# Designing an antibody against a DRBM domain-containing protein

The target, a DRBM domain-containing protein from Trifolieae (possibly a single domain): MYKAQLQELCQRQMWNLPKYSTQQNGGLPHNPSFKASVVVNGVTFITSDAFKTTKEAQNQAALVAFTNLSSSPPSGTLSLHVFALFP

The starting antibody Fv: VH: QVQLQESGPGLVKPSQTLSLTCTVSGDSRSVPQWNWIRQPPGKGLEYIGYIFRSGNANYNPSLKSRVTISRDTSKNQFSLKLSSVTAADTAVYYCASNGLSYWGQGTLVTVSS VL: DVVMTQTPLSLPVTLGQPASISCKSSQSLVGGGGVILLNWFQQRPGQSPKRLISLASDRDSGVPDRFSGSGSGTDFTLKISRVEAEDVGVYYCWQDLYEKQTFGQGTKLEIK

Modelled complex:
Amino acid sequence: MYKAQLQELCQRQMWNLPKYSTQQNGGLPHNPSFKASVVVNGVTFITSDAFKTTKEAQNQAALVAFTNLSSSPPSGTLSLHVFALFP
Amino acid sequence: QVQLQESGPGLVKPSQTLSLTCTVSGDSRSVPQWNWIRQPPGKGLEYIGYIFRSGNANYNPSLKSRVTISRDTSKNQFSLKLSSVTAADTAVYYCASNGLSYWGQGTLVTVSS
Amino acid sequence: DVVMTQTPLSLPVTLGQPASISCKSSQSLVGGGGVILLNWFQQRPGQSPKRLISLASDRDSGVPDRFSGSGSGTDFTLKISRVEAEDVGVYYCWQDLYEKQTFGQGTKLEIK
């Protein structure tokens, strides 16, 4: 979800597409833990929390990036109360 | 493609507020983050803080109580205010784009009675 | 604070010879996902700083390939394979991983 929104933002701004990196950050082989980063237009955004999958970690990095680079909250934010104040 | 230029008074008296503006020209849509850095004459670089185009800002903790960075997207400008200045705040002040990839030419601000 | 220690502070080099500048951080610069948030800047006499390298090893557009960055964890190196007269200036490392972003103290490169 958030990866797609970040990609759309980059396209609208004429920026290079987001570049993700993911690394296992602990856990056991049967219960791994992952963190991710994403680079957008020379700015790097990093997950502070670890996640069960690389997909979750990357999606969280995309959320961090989108929140800081956009004036609008991302669609489908799971833990946010979002009020549509404008069209 | 992007150019930044600092402006503001070159002389500020102790205890006053230093106020600088950075004007961004060229393709300003390509600059998601703006930064302030300073360099005392003959010395190294010190990072001050940044502001994202969204308005989210972050400051060097050692300066945080005295620093405000703000933006005016309608004018492609962002500003630095540093309160309660002393002679230790004399420096060349630079603005820079995302990741410090583009820098302004710098402006010297002298704090003197 | 993350202390960034550069060595040497003064680097006289014969024209055409290699140069190597060390930057050591007091804490790891490896962020989430394994990205290394270490950058190198060049400041020529009387000029603004210019970024050479980001992410420890990524050369900026327009930076000559005689400049290369390397390193991991806390130990980083900027290398110039063949020093040219235009390379005179002060070189800084910078970390942007931690809340207080910090520069090294600088390395002054001179032609001897």

The site spans target strands, including Val43 to Ile46, loop residues Trp15 and Asn41, and a helix carrying Asn68 and Leu69. Heavy-chain loops gather around target Asn41, Val43 and that helix, while light-chain CDR1 lies across the strands. Numbering is sequential along each chain. All structures and binding effects here are computed, not measured.

Each mutant is made from and compared with the baseline, the best design so far, and is discarded unless it improves on it.

1. What does heavy-chain Phe52Trp + light-chain Leu97Phe do? It underperforms badly in silico. Heavy-chain Phe52 sits against target Val43, Phe45, Asn68 and Leu69, while light-chain Leu97 grazes target Ile46. The bulkier replacements may not fit, but the mutant has no reliable pose to show this.

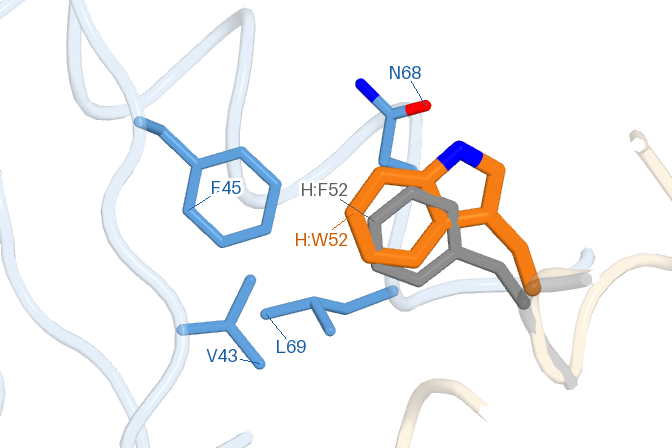
Heavy-chain Phe52Trp is overlaid on the baseline pose near target Val43, Phe45 and Leu69, with the old side chain gray, the new one orange and target residues blue. In every panel, a dashed line is a polar contact in that particular model; only those that persist from model to model count as bonds in the text.

2. How does heavy-chain Arg29Ile + light-chain Val35Ile fare? By the model, it is far less likely to bind. In the baseline, heavy-chain Arg29 brushes target Gln13 and Trp15, and light-chain Val35 rests on target Ser37. The mutant cannot be placed with confidence, and these modest contacts do not explain the loss.

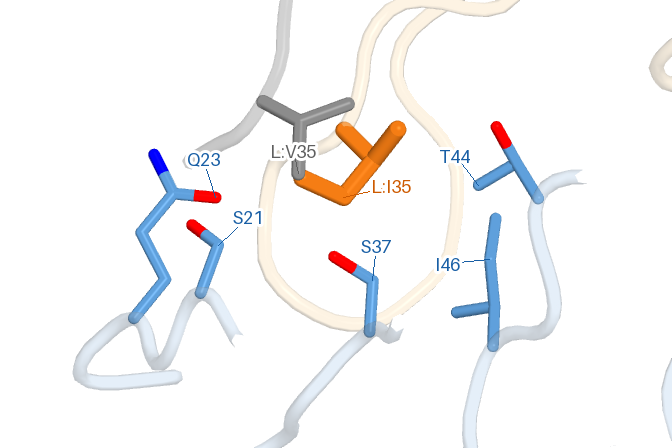
Light-chain Val35Ile is shown with target Ser37, Thr44 and Ile46.

3. What follows from heavy-chain Val31Leu + light-chain Leu97Val? The mutant falls far below the baseline in silico. Heavy-chain Val31 and light-chain Leu97 only skim target Asn41 and Ile46, respectively. Both stay hydrophobic, yet no dependable pose emerges, for reasons the contacts leave unclear.

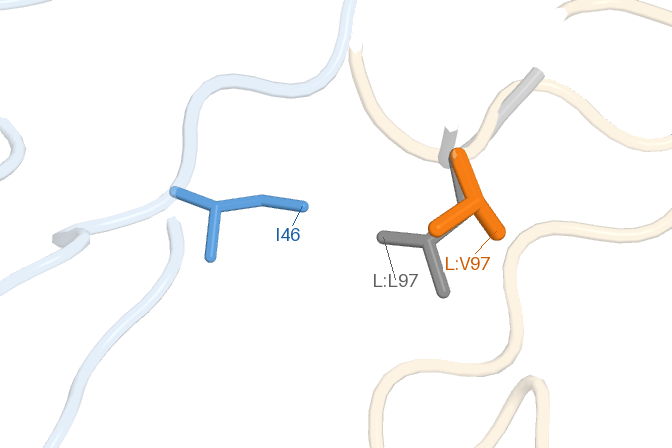
Light-chain Leu97Val is overlaid on the baseline pose beside target Ile46.

4. How does light-chain Gly34Ser + Val35Asp compare? It performs about the same in silico. The pose shifts, and light-chain position 34 trades a backbone hydrogen bond to target Gln23 for bonds to target Ser21. Light-chain Asp35 hydrogen-bonds to target Ser37, where valine packs in the baseline. This polar surface seems to accept either arrangement.

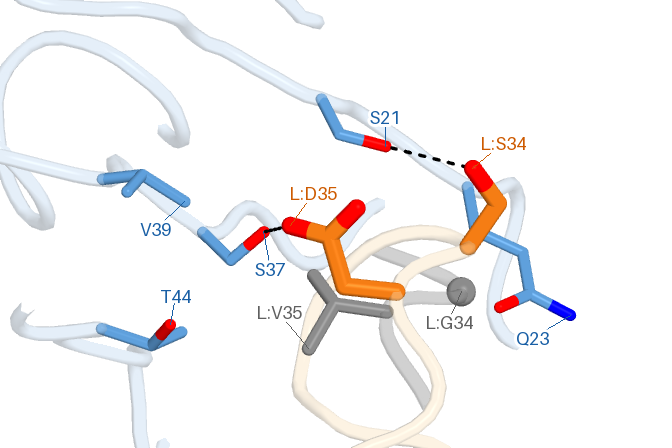
Light-chain Gly34Ser + Val35Asp is shown with target Ser21, Gln23 and Ser37.

5. What about heavy-chain Asn56Arg + light-chain Gly32Ser? Binding becomes much less likely, by the model. Heavy-chain Asn56 hydrogen-bonds to target Asn68, and light-chain Gly32 lies close to target Lys35, Ala36, Ser37 and Ile46. Arginine may be too long to keep that bond, though the new pose is uncertain.

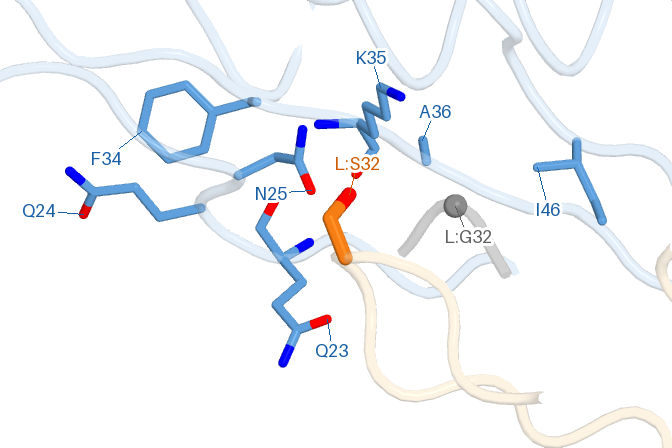
Light-chain Gly32Ser is overlaid on the baseline pose near target Lys35, Ala36 and Ile46.

6. What does heavy-chain Asn56Thr + light-chain Gly32Tyr do? It underperforms by a wide margin in silico. No convincing pose results. Threonine may fall short of target Asn68, or tyrosine may crowd the strand that glycine approaches.

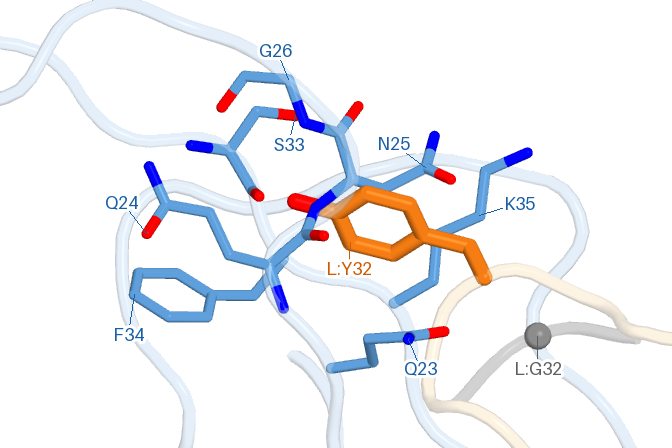
Light-chain Gly32Tyr is overlaid on the baseline pose near target Gln23, Phe34 and Lys35.

7. How does heavy-chain Pro32Tyr + Ser54Gly fare? The model finds it less likely to bind. Heavy-chain Pro32 nestles against target Trp15, Asn41 and Leu69, and heavy-chain Ser54 hydrogen-bonds to the target Asn68 backbone. Tyrosine adds bulk and glycine removes a bonding hydroxyl; either could explain the lack of a settled pose.

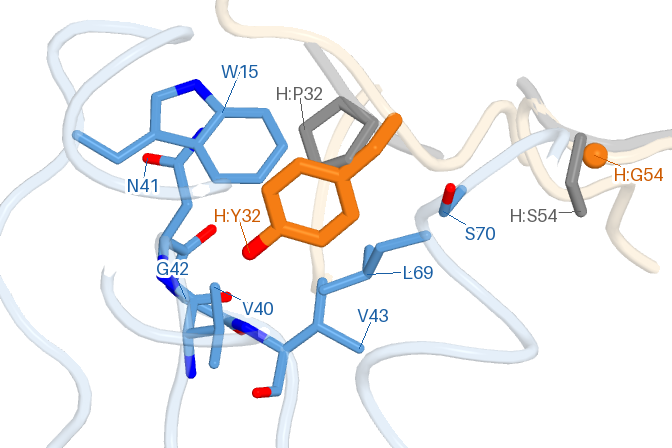
Heavy-chain Pro32Tyr + Ser54Gly is overlaid on the baseline pose near target Trp15, Asn41 and Leu69.

8. What follows from light-chain Val35Ile + Asp96Arg? In silico, it underperforms severely. Isoleucine enlarges the side chain against target Ser37, while arginine reverses a charge that has no stable target contact. With no trustworthy pose, the cause stays open.

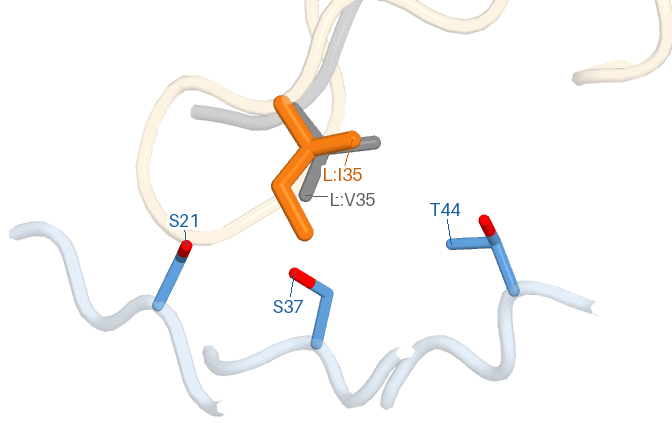
Light-chain Val35Ile is overlaid on the baseline pose near target Ser21, Ser37 and Thr44.

9. What about heavy-chain Arg53Val + light-chain Glu99Ala? It outperforms the baseline in silico, and both substitutions carry forward. Heavy-chain position 53 gives up a hydrogen bond to target Gln13 and settles against target Leu69 and Ser70. A compact nonpolar group plausibly suits that leucine. Light-chain position 99 makes no lasting contact in either form, but may contribute indirectly.

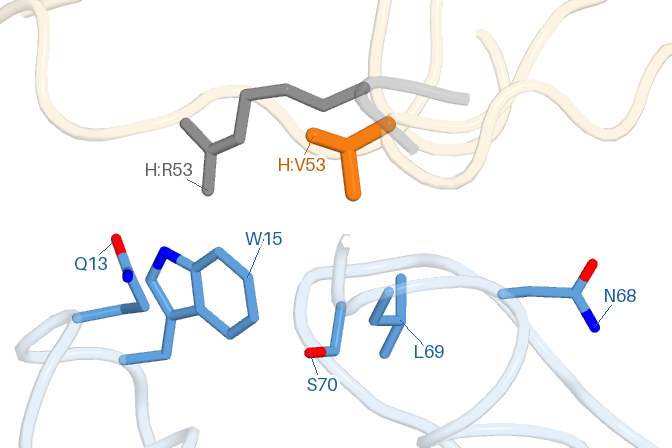
Heavy-chain Arg53Val is shown with target Gln13, Leu69 and Ser70.

10. How does heavy-chain Arg29Tyr + Ser54Asn compare? It is far less likely to bind, by the model. In the new baseline, heavy-chain Arg29 leans on target Met14, and heavy-chain Ser54 holds target Asn68 through packing and both backbone and side-chain hydrogen bonds. Asparagine may upset this close fit, although the mutant's placement is unresolved.

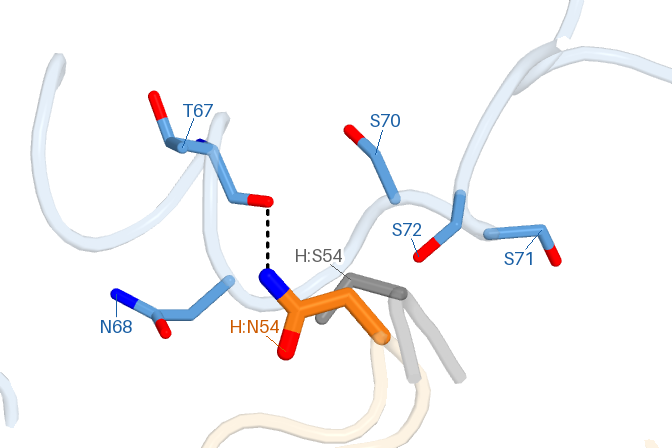
Heavy-chain Ser54Asn is shown with target Thr67, Asn68 and Ser70.

11. What does heavy-chain Pro32Val + light-chain Gly32Ala do? The mutant is more likely to bind, by the model, and becomes the baseline. Heavy-chain Val32 keeps proline's contacts with target Trp15 and Leu69. Light-chain Ala32 packs against target Lys35, Ala36 and Ile46, which glycine only grazes, so its methyl group may fill a small gap. Heavy-chain Asn98 also gains contacts with target Asn41 and Val43, while heavy-chain Phe52 loses target Leu69 and heavy-chain Val53 loses target Ser70. Either substitution could drive the improvement.

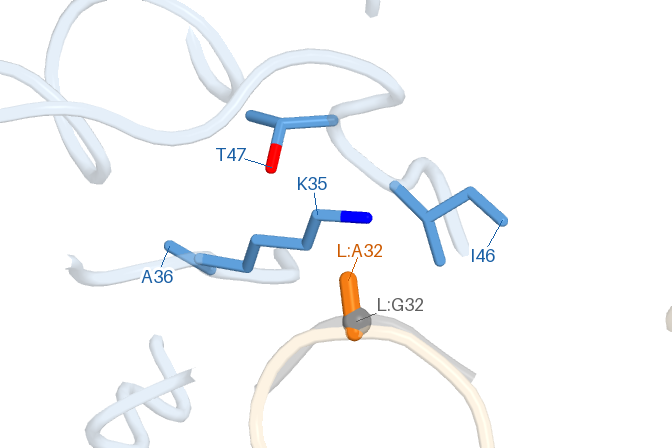
Light-chain Gly32Ala is shown with target Lys35, Ala36 and Ile46.

12. How does heavy-chain Gln33Trp + light-chain Gly33Asp fare? It greatly underperforms in silico. Heavy-chain Gln33 rests on target Val43, and light-chain Gly33 skims target Ser21 to Gln23 and Lys35 to Ser37. The model finds no firm pose, perhaps because there is little room for a large ring or a charged group.

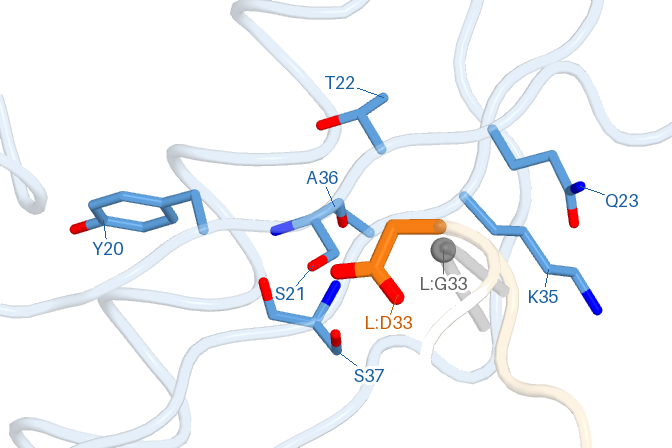
Light-chain Gly33Asp is overlaid on the baseline pose near target Ser21, Gln23 and Ser37.

13. What follows from heavy-chain Phe52Leu + Gly99Gln? Binding is less likely, by the model. Heavy-chain Leu52 keeps target Asn68 but loses target Val43 and Phe45. Where glycine makes only faint contact, heavy-chain Gln99 packs against target Val43 and hydrogen-bonds to target Thr44. The lost aromatic packing may outweigh these gains.

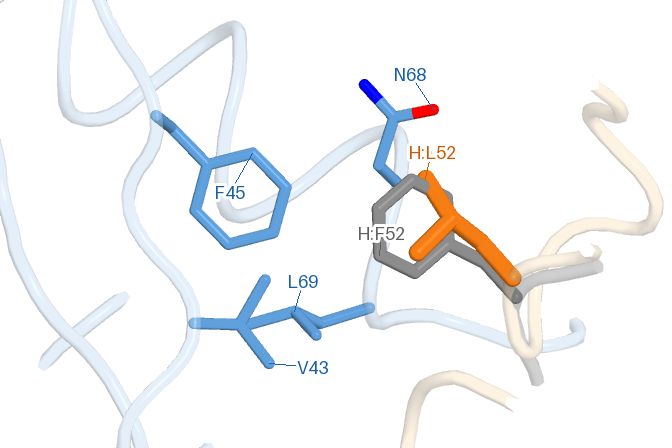
Heavy-chain Phe52Leu is shown with target Val43, Phe45 and Asn68.

14. What about light-chain Ala32Ser + Val35Ile? It underperforms sharply in silico. Light-chain position 32 leaves target Lys35, Ala36 and Ile46 to hydrogen-bond with the target Thr22 backbone. Light-chain position 35 moves from target Ser37 and Thr44 to target Lys19 and Tyr20. These small additions appear to unseat the loop.

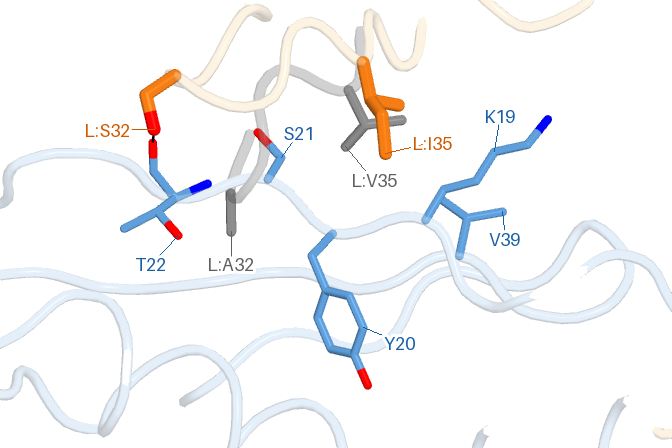
Light-chain Ala32Ser + Val35Ile is shown near target Lys19, Tyr20 and Thr22, with the baseline overlaid on the mutant's pose.

15. How does heavy-chain Phe52Ser + light-chain Val35Asn compare? The model rates it much less likely to bind. Serine removes the ring covering target Val43 and Phe45, and asparagine replaces the valine against target Ser37 and Thr44. No clear pose forms. Ring loss is the likelier cause, since mutant 4 tolerates a polar residue at light-chain position 35.

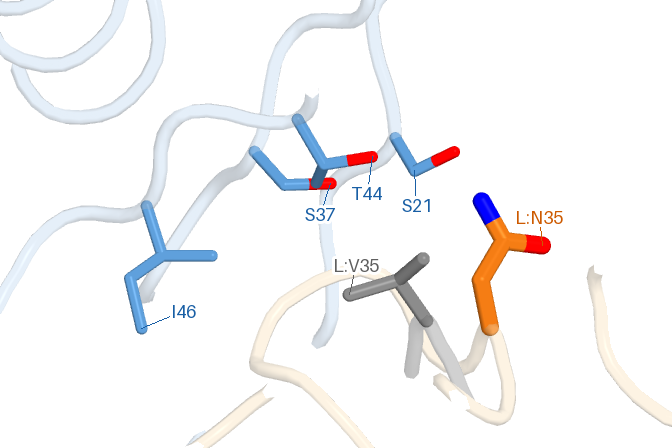
Light-chain Val35Asn is overlaid on the baseline pose near target Ser37 and Thr44.

16. What does heavy-chain Ser30Asp + Gly99Asp do? It trails the baseline badly in silico. Heavy-chain Asp99 gains packing against target Val43 and hydrogen bonds to target Thr44, but heavy-chain position 30 loses its backbone bond to target Asn41. As the pose shifts, heavy-chain Arg29 and Val32 lose contacts with target Trp15, and heavy-chain Phe52 leaves target Val43. New contacts elsewhere apparently cannot compensate.

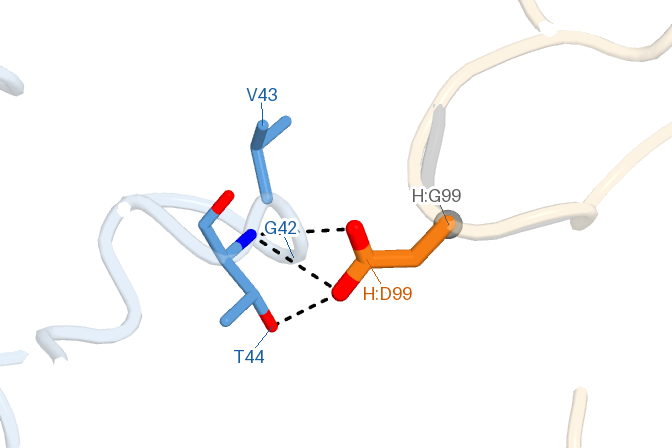
Heavy-chain Gly99Asp is shown near target Val43 and Thr44, with the baseline overlaid on the mutant's pose.

17. What follows from heavy-chain Val53Arg + light-chain Ala32Gly? By the model, binding is far less likely. The antibody adopts a different pose. Heavy-chain position 53 loses target Leu69 and finds no stable partner, while light-chain position 32 swaps its packing for a backbone bond to target Thr22. This double reversal supports the two small nonpolar side chains without separating their effects.

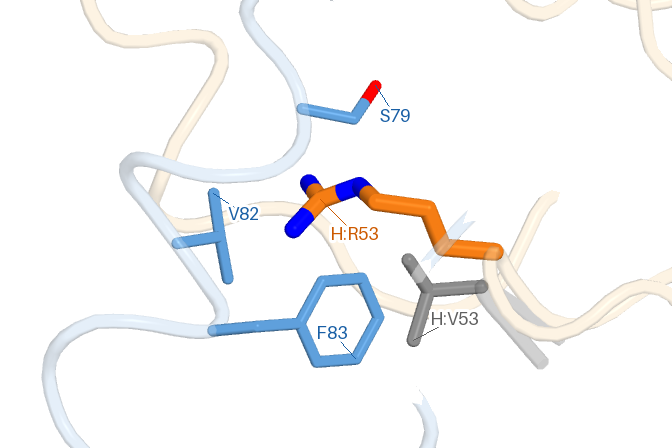
Heavy-chain Val53Arg is shown with target Ser79, Val82 and Phe83, with the baseline overlaid on the mutant's pose.

18. How does heavy-chain Gly99Glu + light-chain Asp96Leu fare? It outperforms the baseline in silico, and both substitutions are kept. Glycine only brushes target Gly42 and Val43, whereas heavy-chain Glu99 packs against that valine and hydrogen-bonds to the backbone and side chain of target Thr44. Heavy-chain Val32 also reaches target Val43. Mutants 13 and 16 make similar bonds yet underperform, so the accompanying substitution may matter. Light-chain position 96 has no persistent contact in either form, but removing its charge could help indirectly.

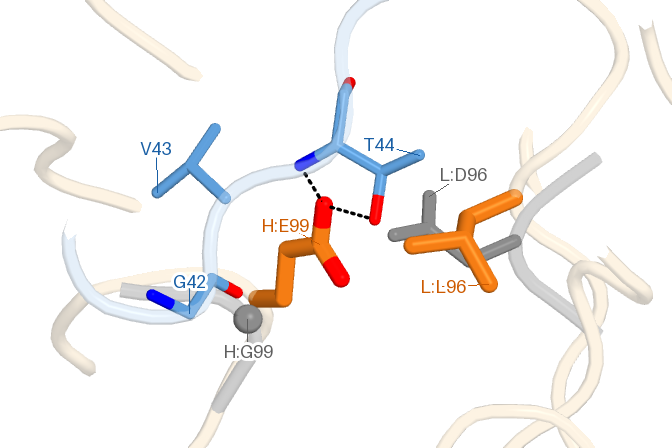
Heavy-chain Gly99Glu + light-chain Asp96Leu is shown with target Gly42, Val43 and Thr44.

Mutant 18 is the best design overall and far outperforms the start in silico, with a confidently predicted interface. It carries heavy-chain Pro32Val + Arg53Val + Gly99Glu and light-chain Gly32Ala + Asp96Leu + Glu99Ala.

Its sequence is: VH: QVQLQESGPGLVKPSQTLSLTCTVSGDSRSVVQWNWIRQPPGKGLEYIGYIFVSGNANYNPSLKSRVTISRDTSKNQFSLKLSSVTAADTAVYYCASNELSYWGQGTLVTVSS VL: DVVMTQTPLSLPVTLGQPASISCKSSQSLVGAGGVILLNWFQQRPGQSPKRLISLASDRDSGVPDRFSGSGSGTDFTLKISRVEAEDVGVYYCWQLLYAKQTFGQGTKLEIK

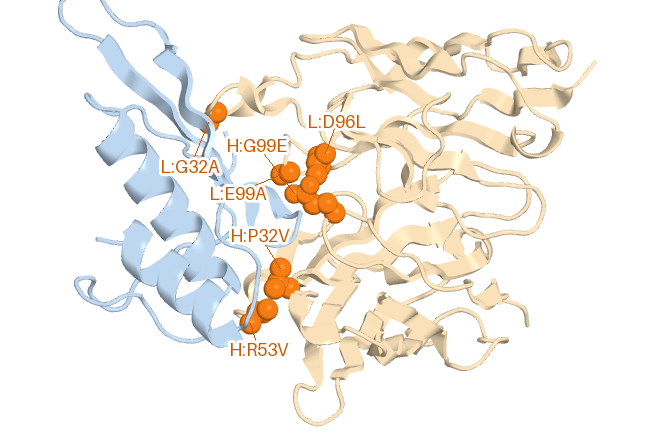
The final complex shows the target in pale blue, the antibody in pale orange and side chains changed from the start as orange spheres.

The predictions favor nonpolar cover for target Trp15, Val43, Phe45 and Leu69, supplied by heavy-chain Phe52 and the compact heavy-chain Val32 and Val53. Hydrogen bonds surround this patch. Short polar heavy-chain Ser54 and Asn56 hold target Asn68, heavy-chain Asn98 holds target Asn41, and an acceptor, heavy-chain Glu99, reaches target Thr44. The backbones of heavy-chain Arg29 and Ser30 secure target Trp15 and Asn41.

Along the strands, the predictions favor small residues at light-chain positions 32 to 34, with alanine against target Lys35 and Ile46, and aliphatic light-chain Val35 and Leu37 against target Thr44. Neutral residues at light-chain positions 96 and 99 accompany gains. The predictions argue against replacing heavy-chain Phe52, disturbing the partners of target Asn68, or introducing light-chain Ser32, Tyr32, Asp33 or Ile35. Because every mutant pairs two substitutions, each single-position preference remains an inference.